# Designing an antibody Fv against a bacterial BON domain-containing protein

The target is a bacterial BON domain-containing protein: MAVDDKLINVRVDQIFVRRGVDTTKLNYSTAKGSVTITGFLKGRSKTAEPKSNTDMKQIDYMIRKIPNVKGVVWNLQNWRKDGATWKKIMSAKEQFGEGG

The starting Fv, numbered sequentially along each chain: VH: QVQLQQSDAELVKPGASVKISCKASGYGSTKFPIHWVKQKPEQGLEWIGYIYISSGKTKYNEKFKGKATLTADKSSSTAYMQLNSLTSEDSAVYFCKMSFINYWGQGTTLTVSS VL: DIVMTQSQKFMSTSLGNRVSVTCKASQNVKLFLAWFQQKPGQSPKTLIYSGSNRYSGVPDRFTGSGSGTDFTLTINNVQSEDLAEYFCQQSKVAPLTFGGGTKLEIK

The predicted pose of the binder on its target:
């Protein structure tokens, strides 16, 4: 159980790193196959940053495809899922804020 | 899942100092800053400052500079807040809260009594 | 400092009703606004962040709206467990500041 969750976290990290996401702005943790992703989803560069509903769906799909993942919960400051559609609600240039 | 456990209630005399702890547990528990918040009955909530456990980087509300000192121990994933020169005005419940996480620490009640 | 104002300190309603708690910022905070619930004798819990985003596990009947300076927390189909105090907080500029709170009573 705990070993599977650790492996899931490693695979989630690899997905973000390979896509050029700035992982210093994210926390991801897994409990009993439920992956929770919190923070800001930002690219390490402007070209790497997820921009579209399609980008978000691809990332979500890749995470759900990890063995033993039972669900994915997103608590992102700069994105919102509105029904089946992802919408970016902060620009790439907006500051992190003061972290509330 | 990140969780925050605070130290027990304190009863102290005016002029003393106290050090309140906030232990963060769970994967990635040192990535986001820990905020400290003061709550007095009838006076609402006041932000004291934050600290990154990983680096020790801090930011303070100017109102609390000199009163509060924020430190951290990375190896134990624990943030600390020291309150100096205590007066009855420092009697309050103090919470720790990590950025972007929806749960707060359980609170630490400080009573300063002569 | 950015002053956060919740003009209603107390609100009373009945089960099943809809209530709206308002929060005004003295300066534009964009979407750096959160809503917290604090039940009697308990620590706060964040319900809404980034103006309108709901944390997982928070019931759908809680909705946040607004941006900039005017924000609203709407509670639909009020339940008995919603008896609490509700605070807004801005996190755009330090010092982080809170509204004065709105106590919801259910009668």
């Amino acid at each position: 159980m705990a070993v599977d969750d650790k492996l899931i976290n490693v695979r989630v990290d690899q997905i973000f790193v390979r896509r050029g996401v700035d992982t210093t702005k994210l926390n991801y943790s897994t409990a009993k196959g439920s992956v929770t992703i919190t923070g800001f989803l930002k690219g390490r560069s402007k070209t790497a940053e997820p921009k579209s509903n399609t980008d978000m769906k691809q990332i979500d799909y890749m995470i759900r495809k990890i063995p033993n993942v039972k669900g994915v919960v997103w608590n992102l400051q700069n994105w919102r899922k509105d029904g089946a559609t992802w919408k970016k609600i902060m620009s790439a240039k907006e500051q992190f804020g003061e972290g509330g | 899942q990140v969780q925050l456990q605070q130290s027990d209630a304190e009863l102290v005399k005016p002029g003393a100092s106290v050090k309140i702890s906030c232990k963060a547990s769970g994967y990635g528990s040192t990535k986001f800053p820990i905020h400290w918040v003061k709550q007095k009955p009838e006076q609402g909530l006041e932000w004291i400052g934050y600290i990154y456990i990983s680096s020790g980087k801090t930011k303070y509300n100017e109102k609390f500079k000199g009163k509060a000192t924020l430190t951290a121990d990375k190896s134990s994933s624990t943030a600390y807040m020291q309150l100096n020169s205590l007066t009855s005005e420092d009697s309050a419940v103090y919470f720790c809260k990590m950025s972007f996480i929806n749960y707060w620490g359980q609170g630490t009640t400080l009573t300063v009594s002569s | 400092d950015i002053v956060m104002t919740q003009s209603q300190k107390f609100m009373s309603t009945s089960l099943g009703n809809r209530v709206s708690v308002t929060c005004k910022a003295s300066q534009n905070v964009k979407l750096f606004l959160a809503w917290f619930q604090q039940k009697p004798g308990q620590s706060p819990k964040t319900l809404i962040y980034s103006g309108s985003n709901r944390y997982s596990g928070v019931p759908d009947r809680f909705t946040g709206s607004g941006s900039g300076t005017d924000f609203t927390l709407t509670i639909n189909n009020v339940q008995s467990e919603d008896l609490a105090e509700y605070f807004c907080q801005q996190s755009k500029v330090a010092p982080l500041t809170f509204g004065g709170g709105t106590k919801l009573e259910i009668k």

Every structure and binding outcome here is computed, and nothing has been measured.

Trial 1. Heavy-chain F32I is strongly disfavored by the calculation. In the parent, here the starting design, this CDR-H1 phenylalanine lies against target K25, L26, N27 and T38. The mutant yields no reliable model of the complex. Isoleucine is still hydrophobic but branches right beside the backbone, so shape may matter as much as hydrophobicity. The parent stays.

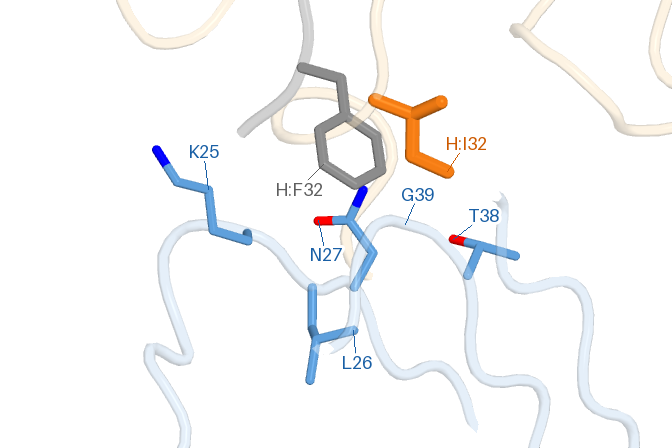
Heavy-chain F32I beside target K25, L26, N27 and T38, with the old side chain gray, the new one orange and the target's residues blue. In every panel, a dashed line is a polar contact in that particular model; the text goes by what most predictions agree on, which may be fewer bonds.

Trial 2. Heavy-chain Y52T with heavy-chain K97R ranks far lower than the parent. Y52, in CDR-H2, only grazes target F96, while K97, in CDR-H3, hydrogen-bonds to the backbone of target G100. Arginine keeps the charge but has a broader tip, which might fit poorly there. With no dependable pose and both changes made together, the cause stays open, and neither is kept.

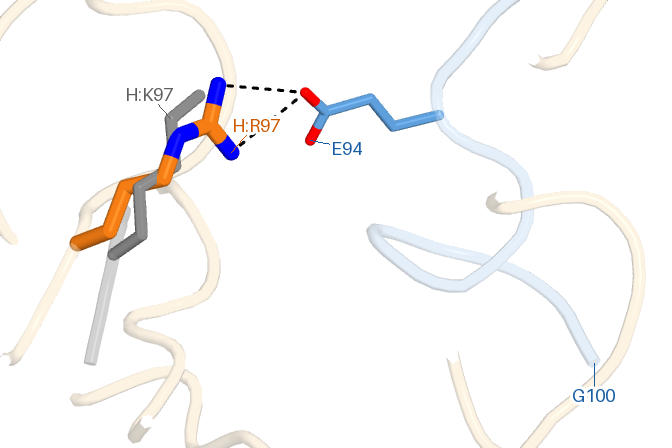
Heavy-chain K97R with target E94 and G100.

Trial 3. Heavy-chain S99N leaves the ranking essentially unchanged. The CDR-H3 serine touches target G99 and hydrogen-bonds to its backbone, whereas asparagine contacts and bonds to the neighboring E98. Nearby, heavy-chain F100 trades target F40 for T38. One small polar residue appears to serve about as well as the other, and the parent keeps serine.

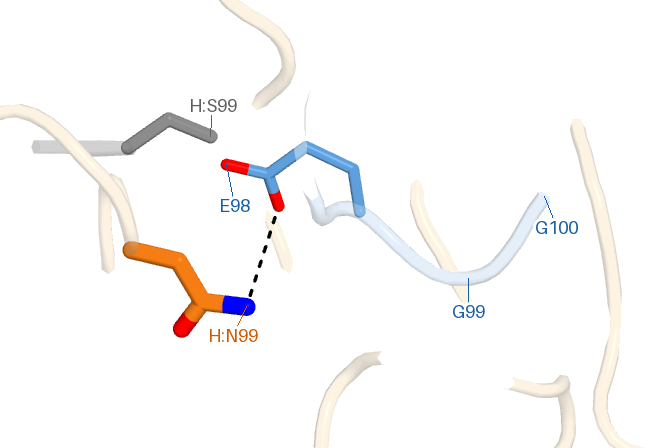
Heavy-chain S99N with target E98, G99 and G100.

Trial 4. Light-chain S56I is expected to reduce affinity. This CDR-L2 serine makes a backbone hydrogen bond to N75, on a target strand. Isoleucine gains hydrophobic contact with target V73, but the hydrogen bond disappears. A bulkier side chain can displace its own backbone, which may be the cost here. Serine stays.

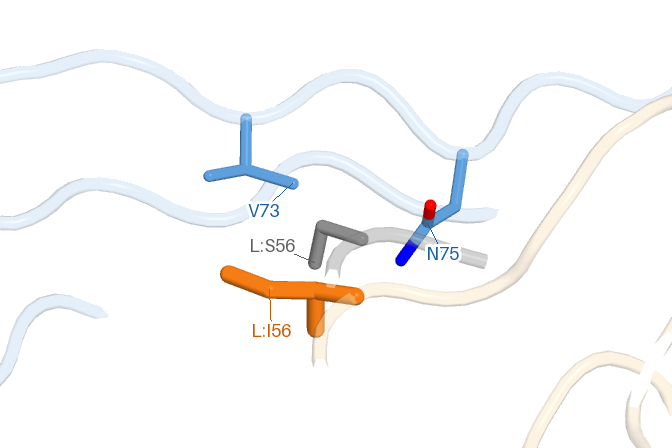
Light-chain S56I with target V73 and N75.

Trial 5. Heavy-chain I101T with light-chain F32W ranks higher. Position 101, in CDR-H3, only brushes target T38 before and after. In CDR-L1, tryptophan retains the phenylalanine's contacts with target M90 and G97 and also reaches F40. Heavy-chain K97 and light-chain S91 gain contact with target G100 and G99, respectively. The larger ring plausibly covers the hydrophobic patch better, though its share of the gain is not isolated. Both mutations enter the parent.

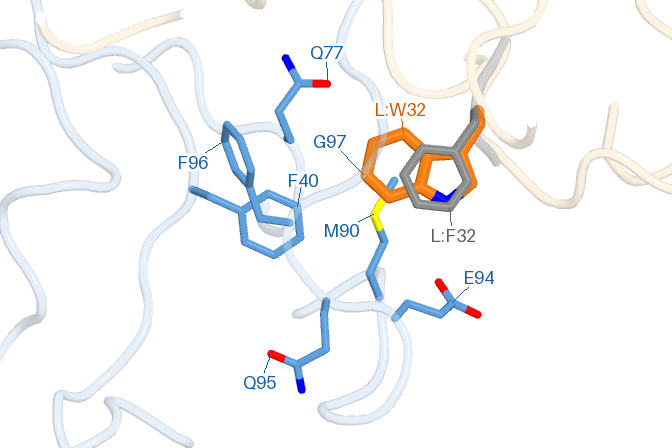
Light-chain F32W among target F40, M90, F96 and G97.

Trial 6. Heavy-chain F32L is predicted to strengthen binding. Leucine still rests on target K25 and L26 but gives up N27 and T38. Meanwhile heavy-chain Y27 makes a backbone hydrogen bond to target N27, heavy-chain T101 settles against T38, and light-chain L96 meets G97. A smaller side chain may let its neighbors seat better, and leucine, unlike the isoleucine of trial 1, branches farther from the backbone. This design becomes the parent.

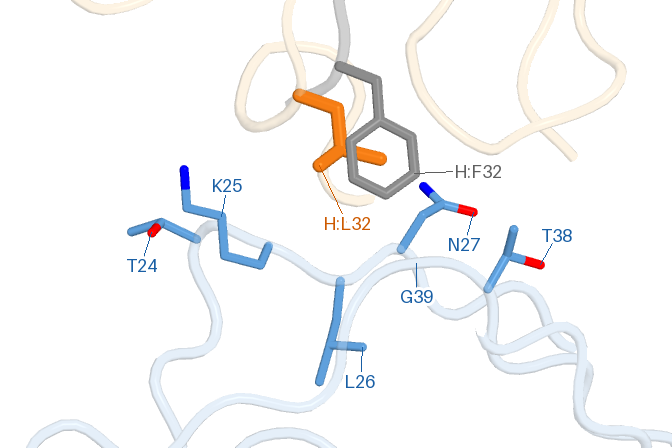
Heavy-chain F32L with target K25, L26, N27 and T38.

Trial 7. Heavy-chain Y52K, light-chain N53S and light-chain S91T together are favored by the calculation. Heavy-chain position 52 remains at the margin of the interface. In CDR-L2, S53 keeps a hydrogen bond to target R80 but drops the asparagine's bonds to the L76 and W79 backbone. In CDR-L3, where serine barely met the target, T91 lies against E98 and pairs backbone to backbone with G97. Heavy-chain Y27 also reaches target D13, and heavy-chain K31 bonds to Y28. These gains may outweigh the losses, but no single mutation can be credited. All three are carried forward.

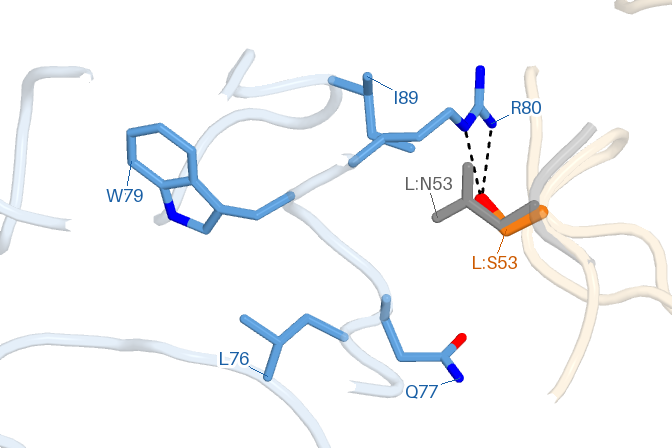
Light-chain N53S with target L76, W79 and R80.

Trial 8. The combination of heavy-chain L32R, light-chain Y49R and light-chain S53V ranks much lower, and no trustworthy complex emerges. In the parent, L32 sits on target K25 and L26, the framework residue Y49 lies along N75, L76 and Q77, and S53 bonds to R80. The arginines bring positive charge near target K25 and R80, and valine has no hydroxyl to offer. Any of these could be responsible, and all are discarded.

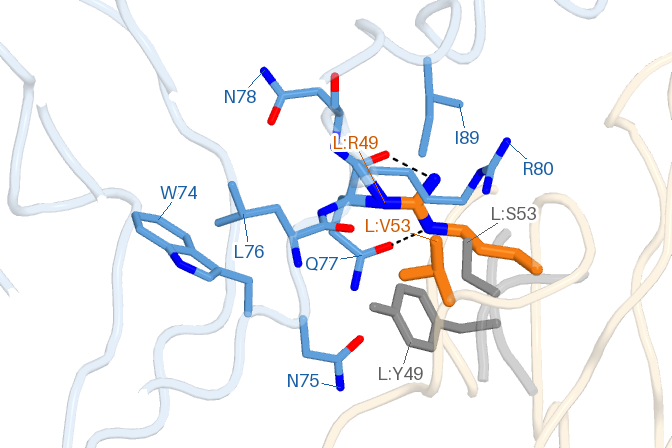
Light-chain Y49R and S53V with target N75, L76, Q77 and R80.

Trial 9. Heavy-chain Y27N with light-chain W32R and S52R is predicted to weaken binding. The CDR-H1 tyrosine spans target helix residues N9, V10 and D13 and strand residue Y28. Asparagine shifts to D5 and K6, with hydrogen bonds to N9 and T30. Light-chain R32 holds on to target M90 and F96 but loses F40 and E94, and R52 lacks the serine's bond to R80. The new polar contacts seem not to repay these losses, so the parent stands.

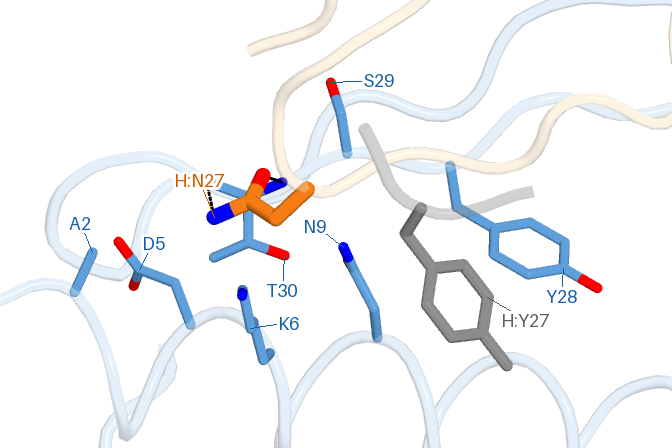
Heavy-chain Y27N with target D5, K6, N9, Y28 and T30.

Trial 10. Light-chain V93S ranks about level with the parent. Valine and serine alike make only glancing contact with target G97, which suggests that this CDR-L3 side chain contributes little. Valine is retained.

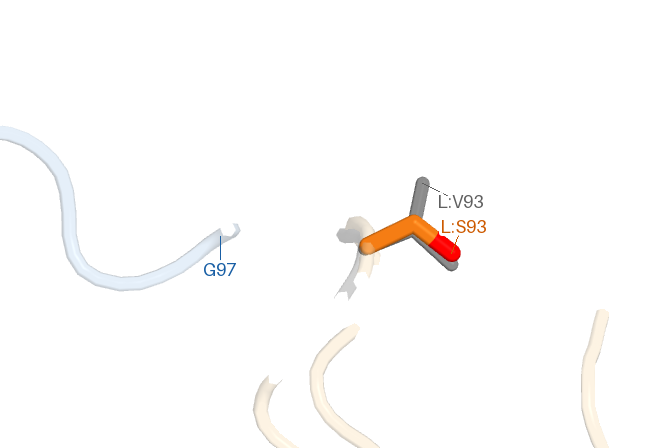
Light-chain V93S beside target G97.

Trial 11. Heavy-chain Y27R with light-chain S56R is expected to reduce affinity sharply. R27 hardly reaches target N9 and abandons the tyrosine's other contacts, while heavy-chain K31 loses its bonds to T23 and Y28. Light-chain R56 bonds to target S34 and T36 and touches V73, but lets go of N75. The pattern echoes trials 4 and 9, although the two effects cannot be separated. Neither mutation is kept.

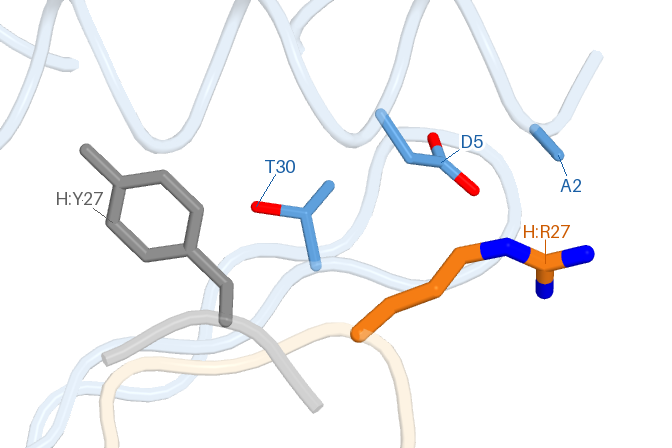
Heavy-chain Y27R near target A2, D5 and T30, with the old binder overlaid on the new pose.

Trial 12. Heavy-chain L32F, which restores the starting residue, ranks far below the parent. Phenylalanine adds target N27, T38 and G39 to the leucine's contacts, yet heavy-chain Y27 comes away from V10 and D13, and heavy-chain K31 loses Y28. As trial 6 suggested, the ring may keep the rest of CDR-H1 from seating well. More contact at one residue need not improve the whole interface. Leucine stays.

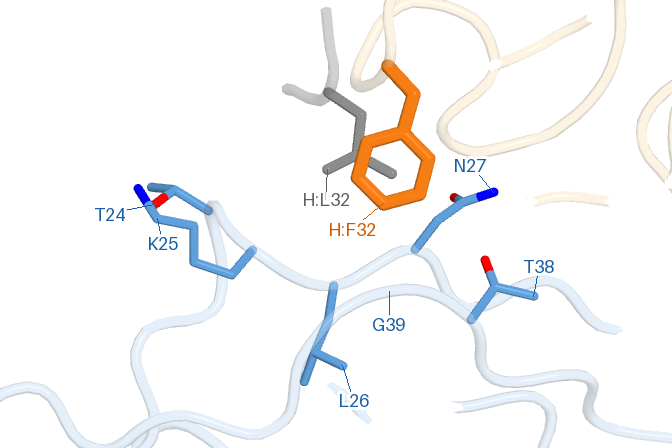
Heavy-chain L32F with target K25, L26, N27, T38 and G39.

Trial 13. The calculation also strongly disfavors heavy-chain L32Q. Glutamine replaces the leucine's nonpolar contact with hydrogen bonds to the backbone of target T24, K25 and L26. Heavy-chain Y27 again loses V10 and D13, and heavy-chain K31 gives up its bond to T23 while gaining a salt bridge to D13. Hydrogen bonds must offset the cost of shedding water, and here they may also pull the loop out of place. The parent is unchanged.

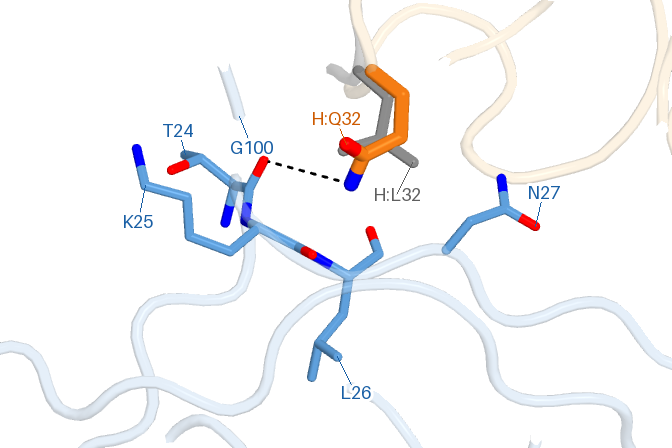
Heavy-chain L32Q with target T24, K25 and L26.

Trial 14. Light-chain L31D ranks lower. Both side chains merely skim target I89 and M90 from CDR-L1, so the contacts do not explain the drop. A negative charge beside these hydrophobic residues is one possible cost. Leucine remains.

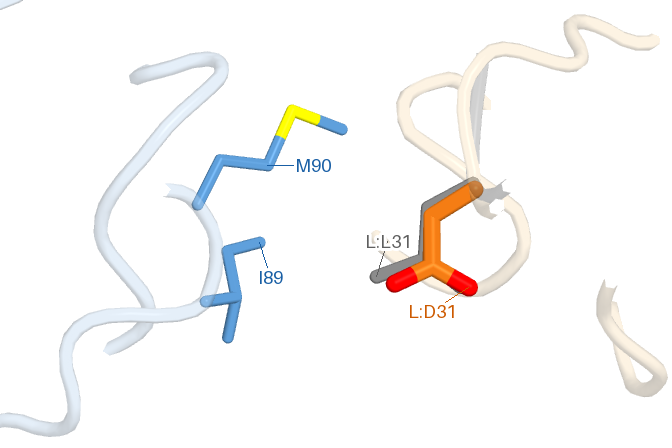
Light-chain L31D with target I89 and M90.

Trial 15. Heavy-chain K97R with light-chain S52D and S56D is predicted to weaken binding greatly, and leaves no reliable pose. In the current parent, K97 forms a salt bridge with target E98, S52 bonds to R80, and S56 bonds to N75 through both backbone and side chain. Aspartate near R80 might seem complementary, but this combination cannot test that idea. K97R also appears in trial 2, which makes it a suspect without isolating it. None of the three is adopted.

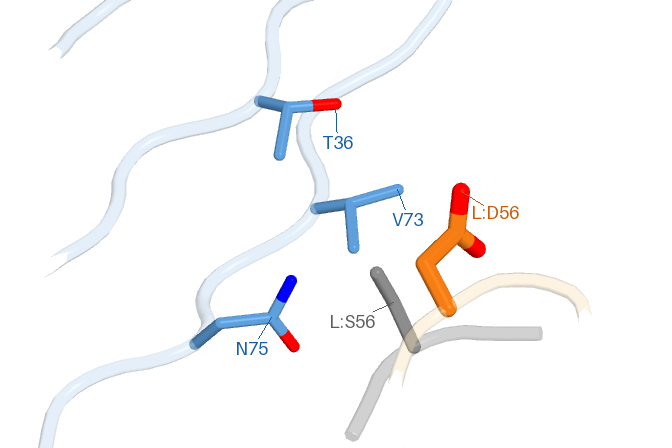
Light-chain S56D with target T36, V73 and N75.

Trial 16. Heavy-chain L32F with light-chain W32F and S53A is heavily disfavored by the calculation. Light-chain F32 no longer reaches target F40, and A53 cannot make the serine's bond to R80. CDR-H1 loses target V10, D13 and Y28 contacts just as in trial 12. Since L32F alone causes a large drop, the cost of the light-chain mutations is uncertain. The parent is retained.

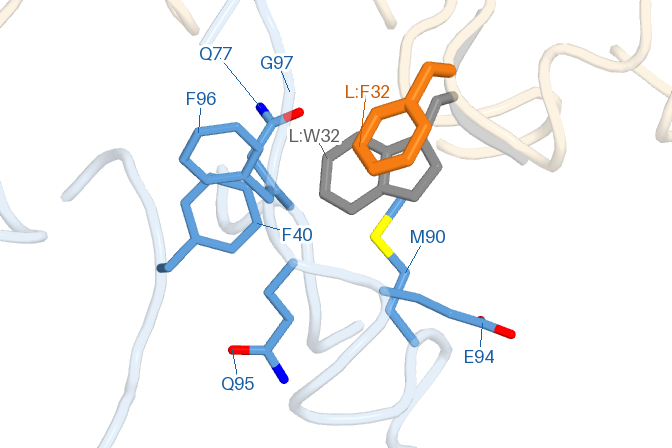
Light-chain W32F among target F40, M90, E94, F96 and G97.

The best design is the one from trial 7, which ranks far above the start and has a confidently predicted interface. It carries heavy-chain F32L, Y52K and I101T and light-chain F32W, N53S and S91T.

Its sequence is: VH: QVQLQQSDAELVKPGASVKISCKASGYGSTKLPIHWVKQKPEQGLEWIGYIKISSGKTKYNEKFKGKATLTADKSSSTAYMQLNSLTSEDSAVYFCKMSFTNYWGQGTTLTVSS VL: DIVMTQSQKFMSTSLGNRVSVTCKASQNVKLWLAWFQQKPGQSPKTLIYSGSSRYSGVPDRFTGSGSGTDFTLTINNVQSEDLAEYFCQQTKVAPLTFGGGTKLEIK

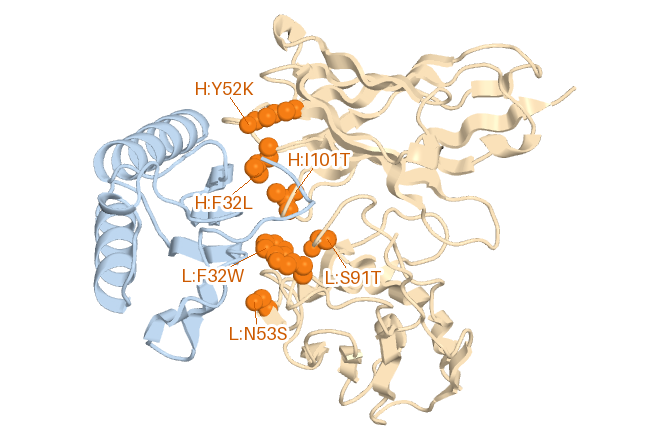
The final complex, with the target pale blue, the binder pale orange and the side chains that differ from the start as orange spheres.

Against this target, the predictions most clearly favor leucine at heavy-chain 32, resting on target K25 and L26. The aromatic, beta-branched and polar replacements tried there all fare worse. Leucine appears to leave room for heavy-chain Y27 to lie along the target helix at N9, V10 and D13, and for heavy-chain K31 to bond to T23 and Y28.

Around the target's C-terminal loop, the favored models place heavy-chain K97 in a salt bridge with E98, a small polar residue at heavy-chain 99, and light-chain T91 against G97 and E98. Aromatic side chains, heavy-chain F100 and light-chain W32, cover target F40 and F96. Along target N75 to R80, the models favor light-chain Y49 and small hydroxyl-bearing residues at light-chain 52, 53 and 56. Many of these preferences rest on modelled contacts or combined mutations, so they are less certain.

The predictions argue against isoleucine at light-chain 56 and aspartate at light-chain 31, and every combination that introduces arginine ranks lower. Above all, they disfavor gaining contacts at one residue at the expense of its neighbors' fit.